# A minibinder against an Efquatrovirus transcriptional regulator

Target, a transcriptional regulator from an unclassified Efquatrovirus, or possibly one domain of it: MHYKWTEKGTDSNKDYHFIMWHEEEYDDVVVRCTYGNGSIGSYSTQKIFSKGEERYIYDELDKMKERLYEWSHK

Starting design, a 93-residue minibinder: GSKKSSREVVIMLIFIDDGNVSVLNLPLEADKLTKHQKRLIKEFVREHLEEAKKNNIKVIAVIKDGEKVTIKFFEPDEIEEARKYIDEVIESL

Predicted structure:
């Protein structure tokens, strides 16, 4: 099952678009995030959480957003 | 795998279409990735590279490994070479 959600971006008309899912056979959680407006210039990343790392997901999501934001303004 | 700090390798792909720039930025922990995790990363990269090929988009690969930075330029007709290069980088992690 894939979880999708959007978080409001600091820049006008840009949002963080997340998708997260569990790779059950391997017990990994995958998160992809794209910062943008969906059609003009976007910044994407992916983070994979091994078993036992899911307790750090919230902190890591913030870091993903921060990194994408920083890259989008270079 | 060890829980101690590992070497971080950043794979950055910059996609340049006349007037638009998109970036894929992958900070990866070397020596901690499983075979399946490497496959997931390669699949994500492949998805972006196939879109670039389809839309005739130029790609710049920037690999940062500590202080070492490698920059490679790929024209749209060289996207398969880009994919092979990035696959090799990921496998070396």
């Amino acid at each position: 099952m894939h979880y999708k959600w959007t978080e409001k971006g600091t820049d006008s008309n840009k949002d963080y678009h997340f998708i997260m899912w569990h790779e059950e056979e391997y017990d990994d959680v995958v998160v992809r995030c794209t910062y943008g407006n969906g059609s003009i210039g976007s910044y994407s990343t992916q983070k994979i959480f091994s078993k036992g790392e899911e307790r750090y997901i919230y902190d890591e999501l913030d870091k993903m957003k921060e990194r994408l934001y920083e890259w989008s303004h270079k | 795998g060890s829980k101690k700090s590992s070497r971080e390798v950043v794979i950055m792909l910059i996609f340049i279409d006349d007037g638009n720039v998109s970036v894929l930025n992958l900070p990866l922990e070397a020596d901690k990735l499983t075979k399946h995790q490497k496959r997931l990363i390669k699949e994500f990269v492949r998805e972006h590279l196939e879109e670039a090929k389809k839309n005739n988009i130029k790609v710049i690969a920037v690999i940062k490994d500590g202080e070492k930075v490698t920059i490679k330029f790929f024209e749209p007709d060289e996207i398969e070479e880009a994919r092979k290069y990035i696959d090799e980088v990921i496998e070396s992690l």

The site centered on a target strand running through S42, Y43, S44 and T45, which paired with the binder's strand 2 through backbone hydrogen bonds. On one side, the target's helical residues R67 and W71 met binder strands 1 and 2. On the other, binder helix 1 lay across target E23, Y26, D28, R32, Q46, I48 and S50. All structures and binding effects described here were computed, not measured.

## Around target R67 and W71

Following M12I in round 1, predicted binding was greatly enhanced, and the substitution was kept. Both methionine and isoleucine packed against target W71 from strand 1, while binder N25 gained a hydrogen bond and packing with target R67. Isoleucine is less flexible and favors strands, so it may have steadied this patch.

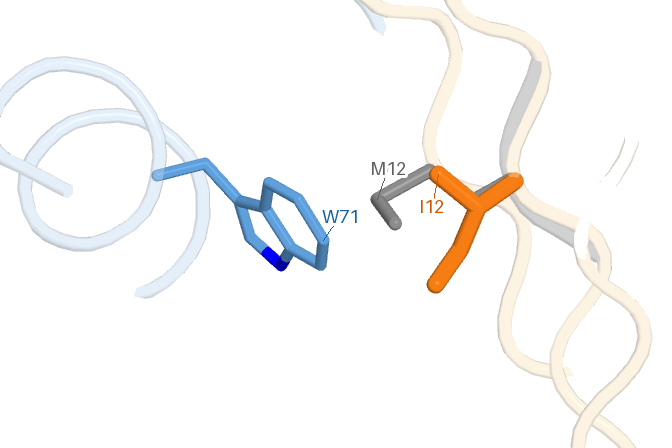
M12I beside target W71, with the old side chain gray, the new one orange and target residues blue. These views use one predicted model apiece and draw its polar contacts as dashes; a bond that most other predictions lack is treated as absent in the text.

The N25L variant of round 2 was predicted to leave the binder about as able to bind, and was set aside. Leucine kept the strand 2 backbone bonds to target S44 and T45 and the packing on R67 and W71, but could not hydrogen-bond to R67. Binder V23 and L26 also lost packing. A better hydrophobic match may have offset these losses.

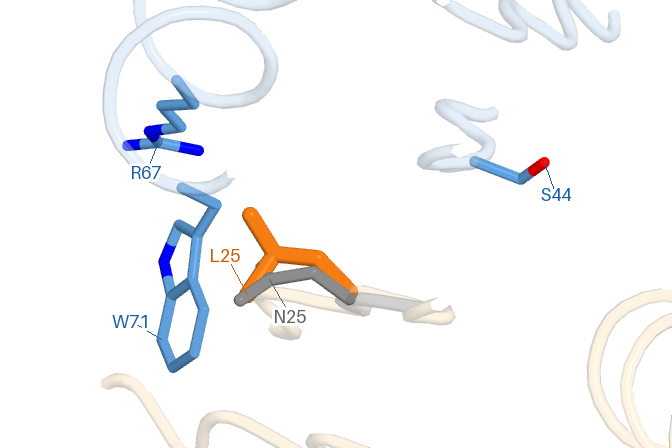
N25L with target S44, R67 and W71.

With P27S in round 3, the modelled binder held the target more loosely, so proline stayed. It had rested against target R67, which serine hardly reached. Binder L24, N25 and L26 lost packing too, although L40 gained some with target V30. The ring may have helped support the neighboring stretch of strand 2.

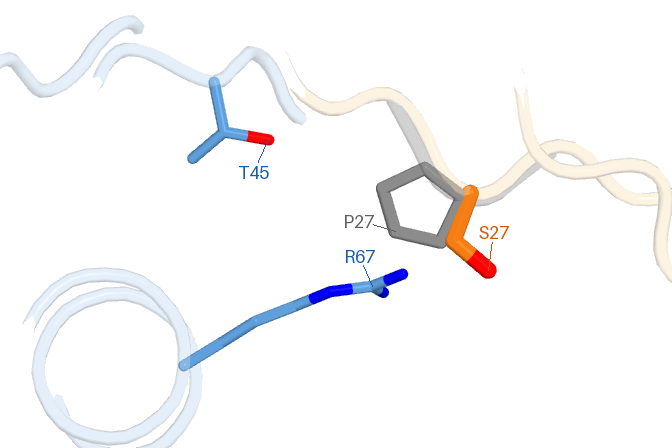
P27S with target T45 and R67.

## The paired strand and its flanks

Following P27I/L40E in round 4, predicted binding fell sharply, and the pair was dropped. No reliable pose emerged, so the new contacts could not be read. Binder L40 had packed on target E23 and I48, where a glutamate would put charge beside an acid and a hydrocarbon side chain. That was a plausible cause, but the loss of proline could also have contributed.

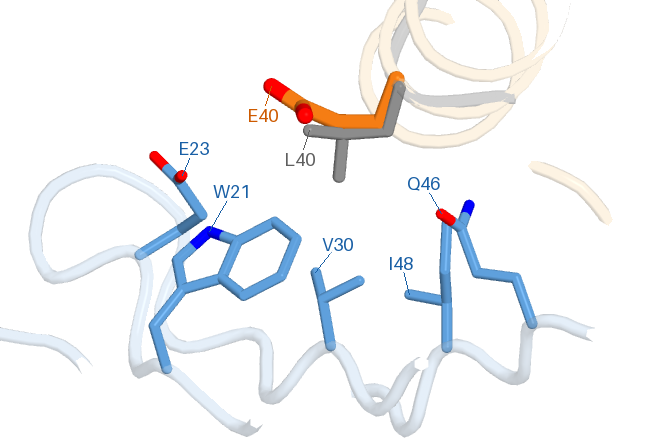
L40E with target W21, E23, V30, Q46 and I48.

The S22P variant of round 5 was predicted to be far less able to bind, and was discarded. Serine had only grazed target G41 and S42 in this model, whereas proline packed on G41. Proline has no backbone NH and fits strands poorly, so it may have strained the pairing that began at binder V23.

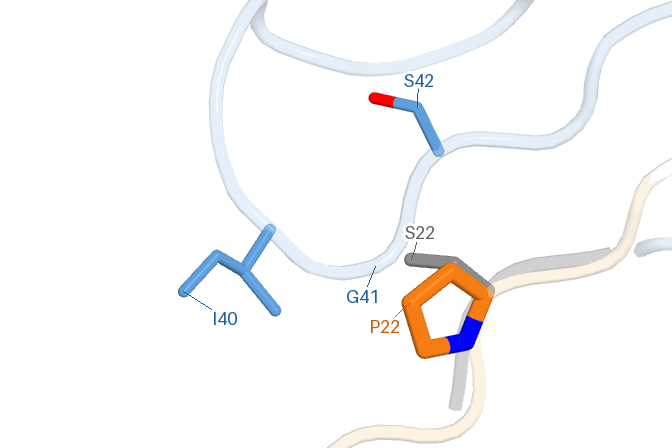
S22P with target I40, G41 and S42.

With I12W/R39E in round 6, the modelled binder bound much more loosely, and neither change was kept. Tryptophan did not maintain isoleucine's contact with target W71, perhaps because it was too bulky. Binder R39 had lightly brushed target E23 and Y26, while glutamate made no lasting contact and may have been repelled by this acidic patch. The two effects could not be separated.

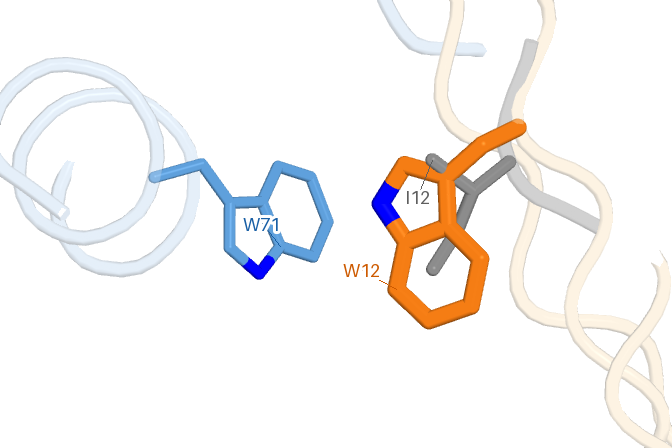
I12W with target W71.

Following N25L/I41T in round 7, predicted binding was enhanced, and both substitutions joined M12I in the best design so far. Leucine behaved as in round 2. In helix 1, isoleucine had packed on target I48, while threonine made only glancing contact with Q46 and I48. Since N25L alone had been neutral, the gain pointed to I41T, at least alongside L25, though the contacts did not explain it.

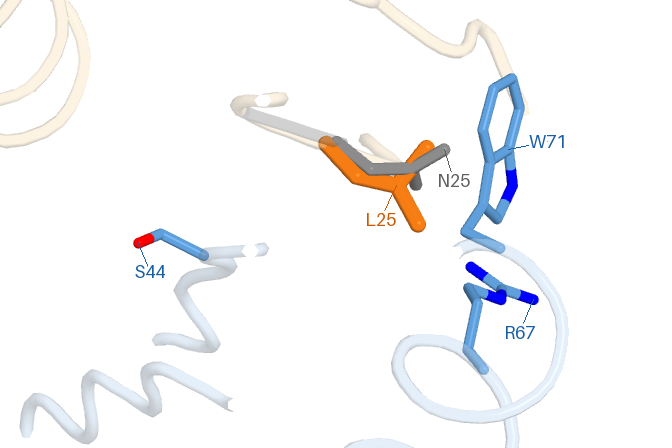
N25L with target S44, R67 and W71.

## Helix 1, a loop and the strand edge

The Q37L variant of round 8 was predicted to be far less able to bind, and was rejected. Glutamine in helix 1 had hydrogen-bonded to target D28 and S50 while packing on D28 and I48. Leucine kept only the packing. Binder L40 lost touch with target I48, and a salt bridge from binder K32 to target E53 appeared as that from binder E47 to target R32 vanished. The amide probably helped position the helix.

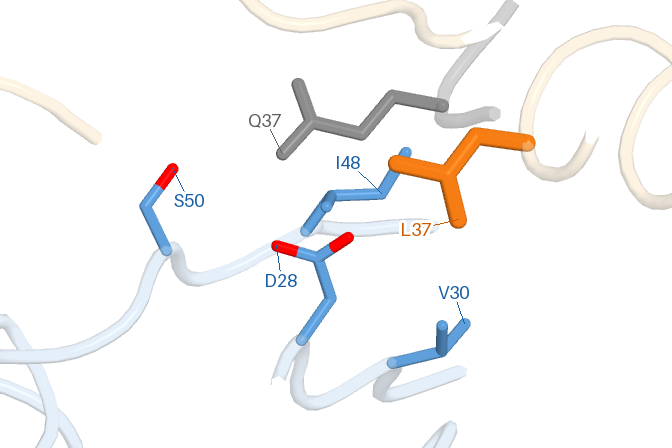
Q37L with target D28, V30, I48 and S50.

With H36L in round 9, the modelled binder bound more loosely, so histidine stayed. It had hydrogen-bonded to target E23 and packed on E23 and Y26. Leucine retained only the Y26 contact, and binder Q37 stopped packing on target D28. Histidine's polar ring seemed to suit both an acidic and an aromatic neighbor.

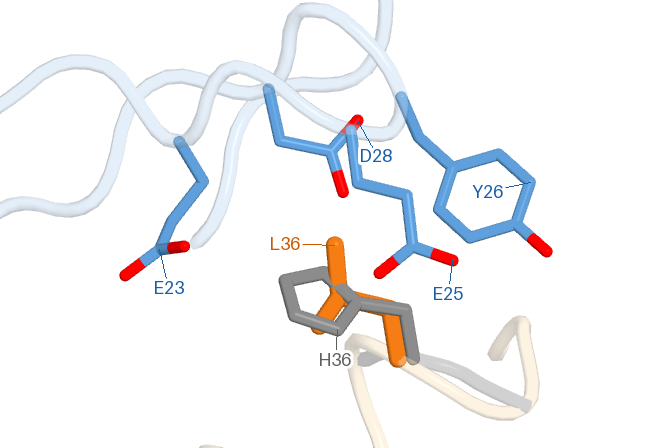
H36L with target E23, E25, Y26 and D28.

Following D18G in round 10, predicted binding was essentially unaltered, and the change was not retained. Neither residue at this binder loop position made sustained contact with the target, which probably explained the tolerance.

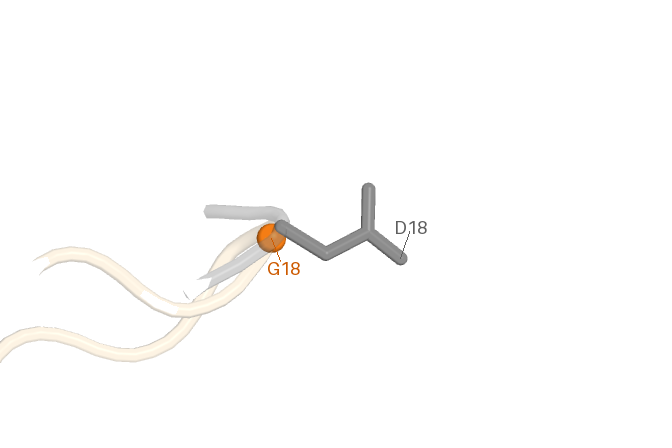
D18G, with no target residue near enough to show.

The S22F variant of round 11 was predicted to be much less able to bind, and was dropped. In the best design so far, serine hydrogen-bonded to the backbone of target S42. Phenylalanine instead packed on S42 and S44, and binder V21 gained backbone pairing with target G41. However, binder Q37 lost its hold on target D28, suggesting that the large ring had shifted the binder.

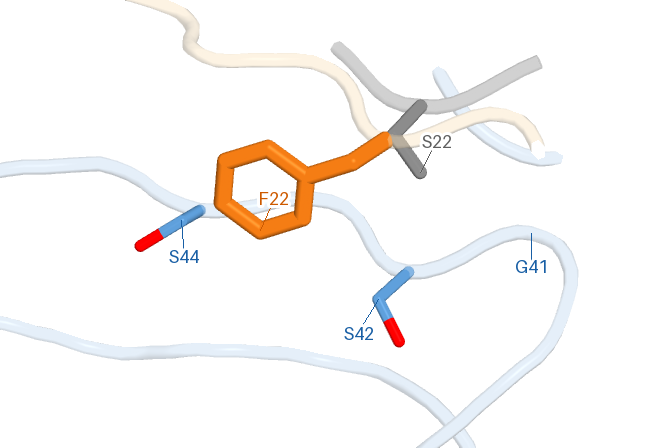
S22F with target G41, S42 and S44.

With Q37V in round 12, the modelled binder bound far more loosely, and glutamine stayed. Valine packed only on target I48, without bonds to D28 or S50. Binder H36 switched its hydrogen bond from target E23 to D28, and binder K32 paired with target E53 but approached the like-charged target K47. The missing amide again seemed to unsettle the helix.

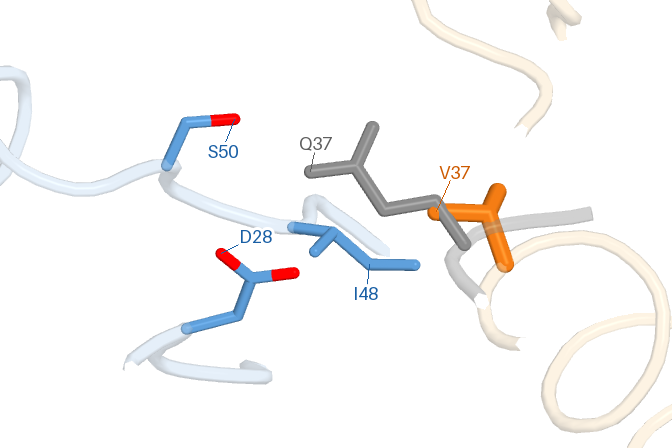
Q37V with target D28, I48 and S50.

## Across the strands, helix and loops

Following V23I/E47S in round 13, predicted binding was about the same, and the pair was set aside. Isoleucine preserved valine's backbone bonds to target S42 and S44 and its packing on Y43. Serine gave up the salt bridge to target R32, which was apparently dispensable unless isoleucine compensated.

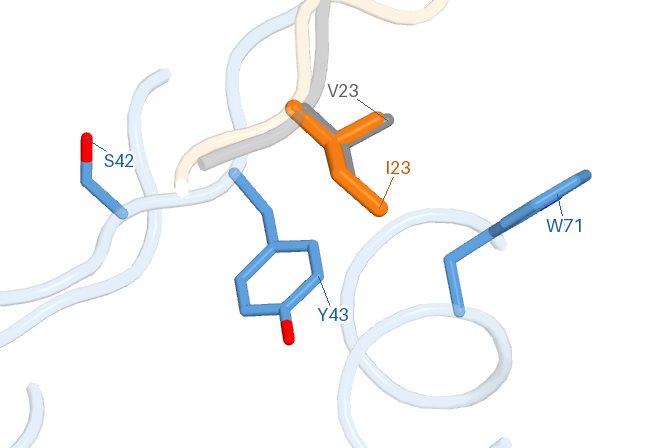
V23I with target S42, Y43 and W71.

The K3S/D31G variant of round 14 was predicted to bind about as well, and was not carried forward. Both positions lay in binder loops, with no persistent target contact before or after.

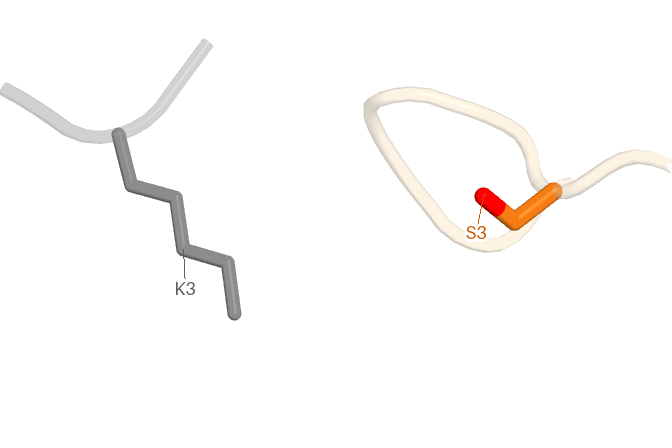
K3S, with the old binder overlaid on the new pose and no target residue near enough to show.

With Q37F in round 15, the modelled binder bound much more loosely, and the change was rejected. Phenylalanine packed on target D28 and I48 but lacked glutamine's hydrogen bonds. Binder K32 paired with target E53 and the backbone of binder L40 bonded to target R32, while binder E8 lost its salt bridge to target R67. Leucine, valine and phenylalanine had all fared poorly, suggesting that polarity mattered more than size.

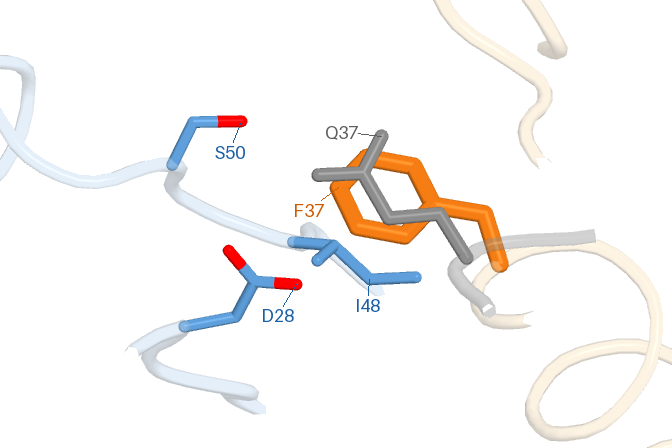
Q37F with target D28, I48 and S50.

Following L25I/P27S in round 16, predicted binding was little changed, and the pair was not kept. Isoleucine preserved the backbone bonds and packing on target W71, but neither new residue packed on R67. Binder L26 regained contact with target Q46. P27S had been costly in round 3, so proline's value appeared to depend on its context, possibly on residue 25.

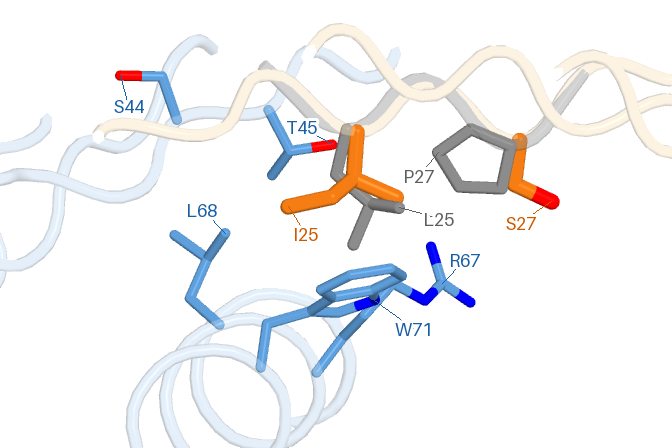
L25I/P27S with target S44, T45, R67, L68 and W71.

The E8K/S22N variant of round 17 was predicted to be less able to bind, and was dropped. Lysine lost glutamate's salt bridge to target R67 and may have repelled that arginine. Asparagine kept serine's bond to the target S42 backbone and added another to the same residue. The charge reversal was the likelier cause, but neither substitution was tested alone.

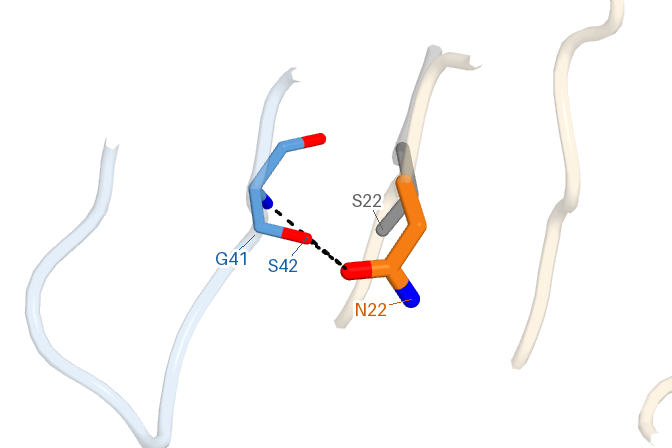
E8K's partner substitution S22N with target G41 and S42.

## The interface as a whole

The best design overall came from round 7 and carried M12I/N25L/I41T. It was predicted to bind far better than the starting design, with a confidently modelled interface.

Final design: GSKKSSREVVIILIFIDDGNVSVLLLPLEADKLTKHQKRLTKEFVREHLEEAKKNNIKVIAVIKDGEKVTIKFFEPDEIEEARKYIDEVIESL

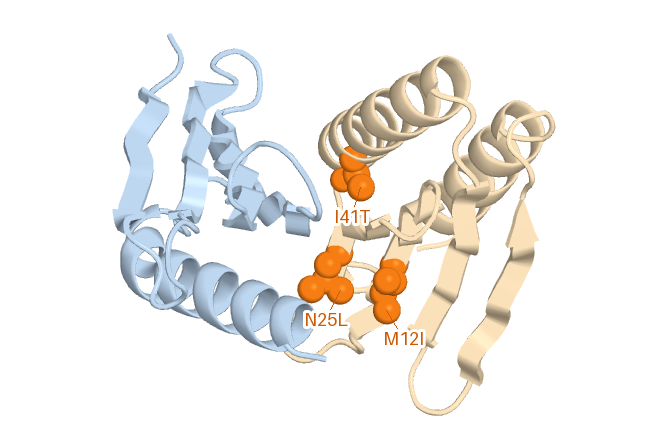
The final complex, with the target pale blue, the binder pale orange and the side chains that differ from the start as orange spheres.

The predictions favored a binder strand paired with target S42 to T45 through positions 23 and 25. Valine or isoleucine served at 23, and a small polar serine suited 22. Against target W71 and R67, they favored isoleucine at 12, with leucine at 25 tolerated and proline at 27 the safer choice.

In helix 1, they favored hydrogen-bonding side chains: Q37 for target D28 and S50, and H36 for target E23. Threonine was preferred to isoleucine at 41 alongside L25. Binder E8 and L40 looked worth keeping, though each was changed only as part of a pair. Loop positions 3, 18 and 31, and probably helix position 47, offered more freedom.

The clearest things to avoid were hydrophobic replacements at 36 or 37 and proline or phenylalanine at 22. Paired substitutions also cast doubt on tryptophan at 12, lysine at 8 and glutamate at 39 or 40.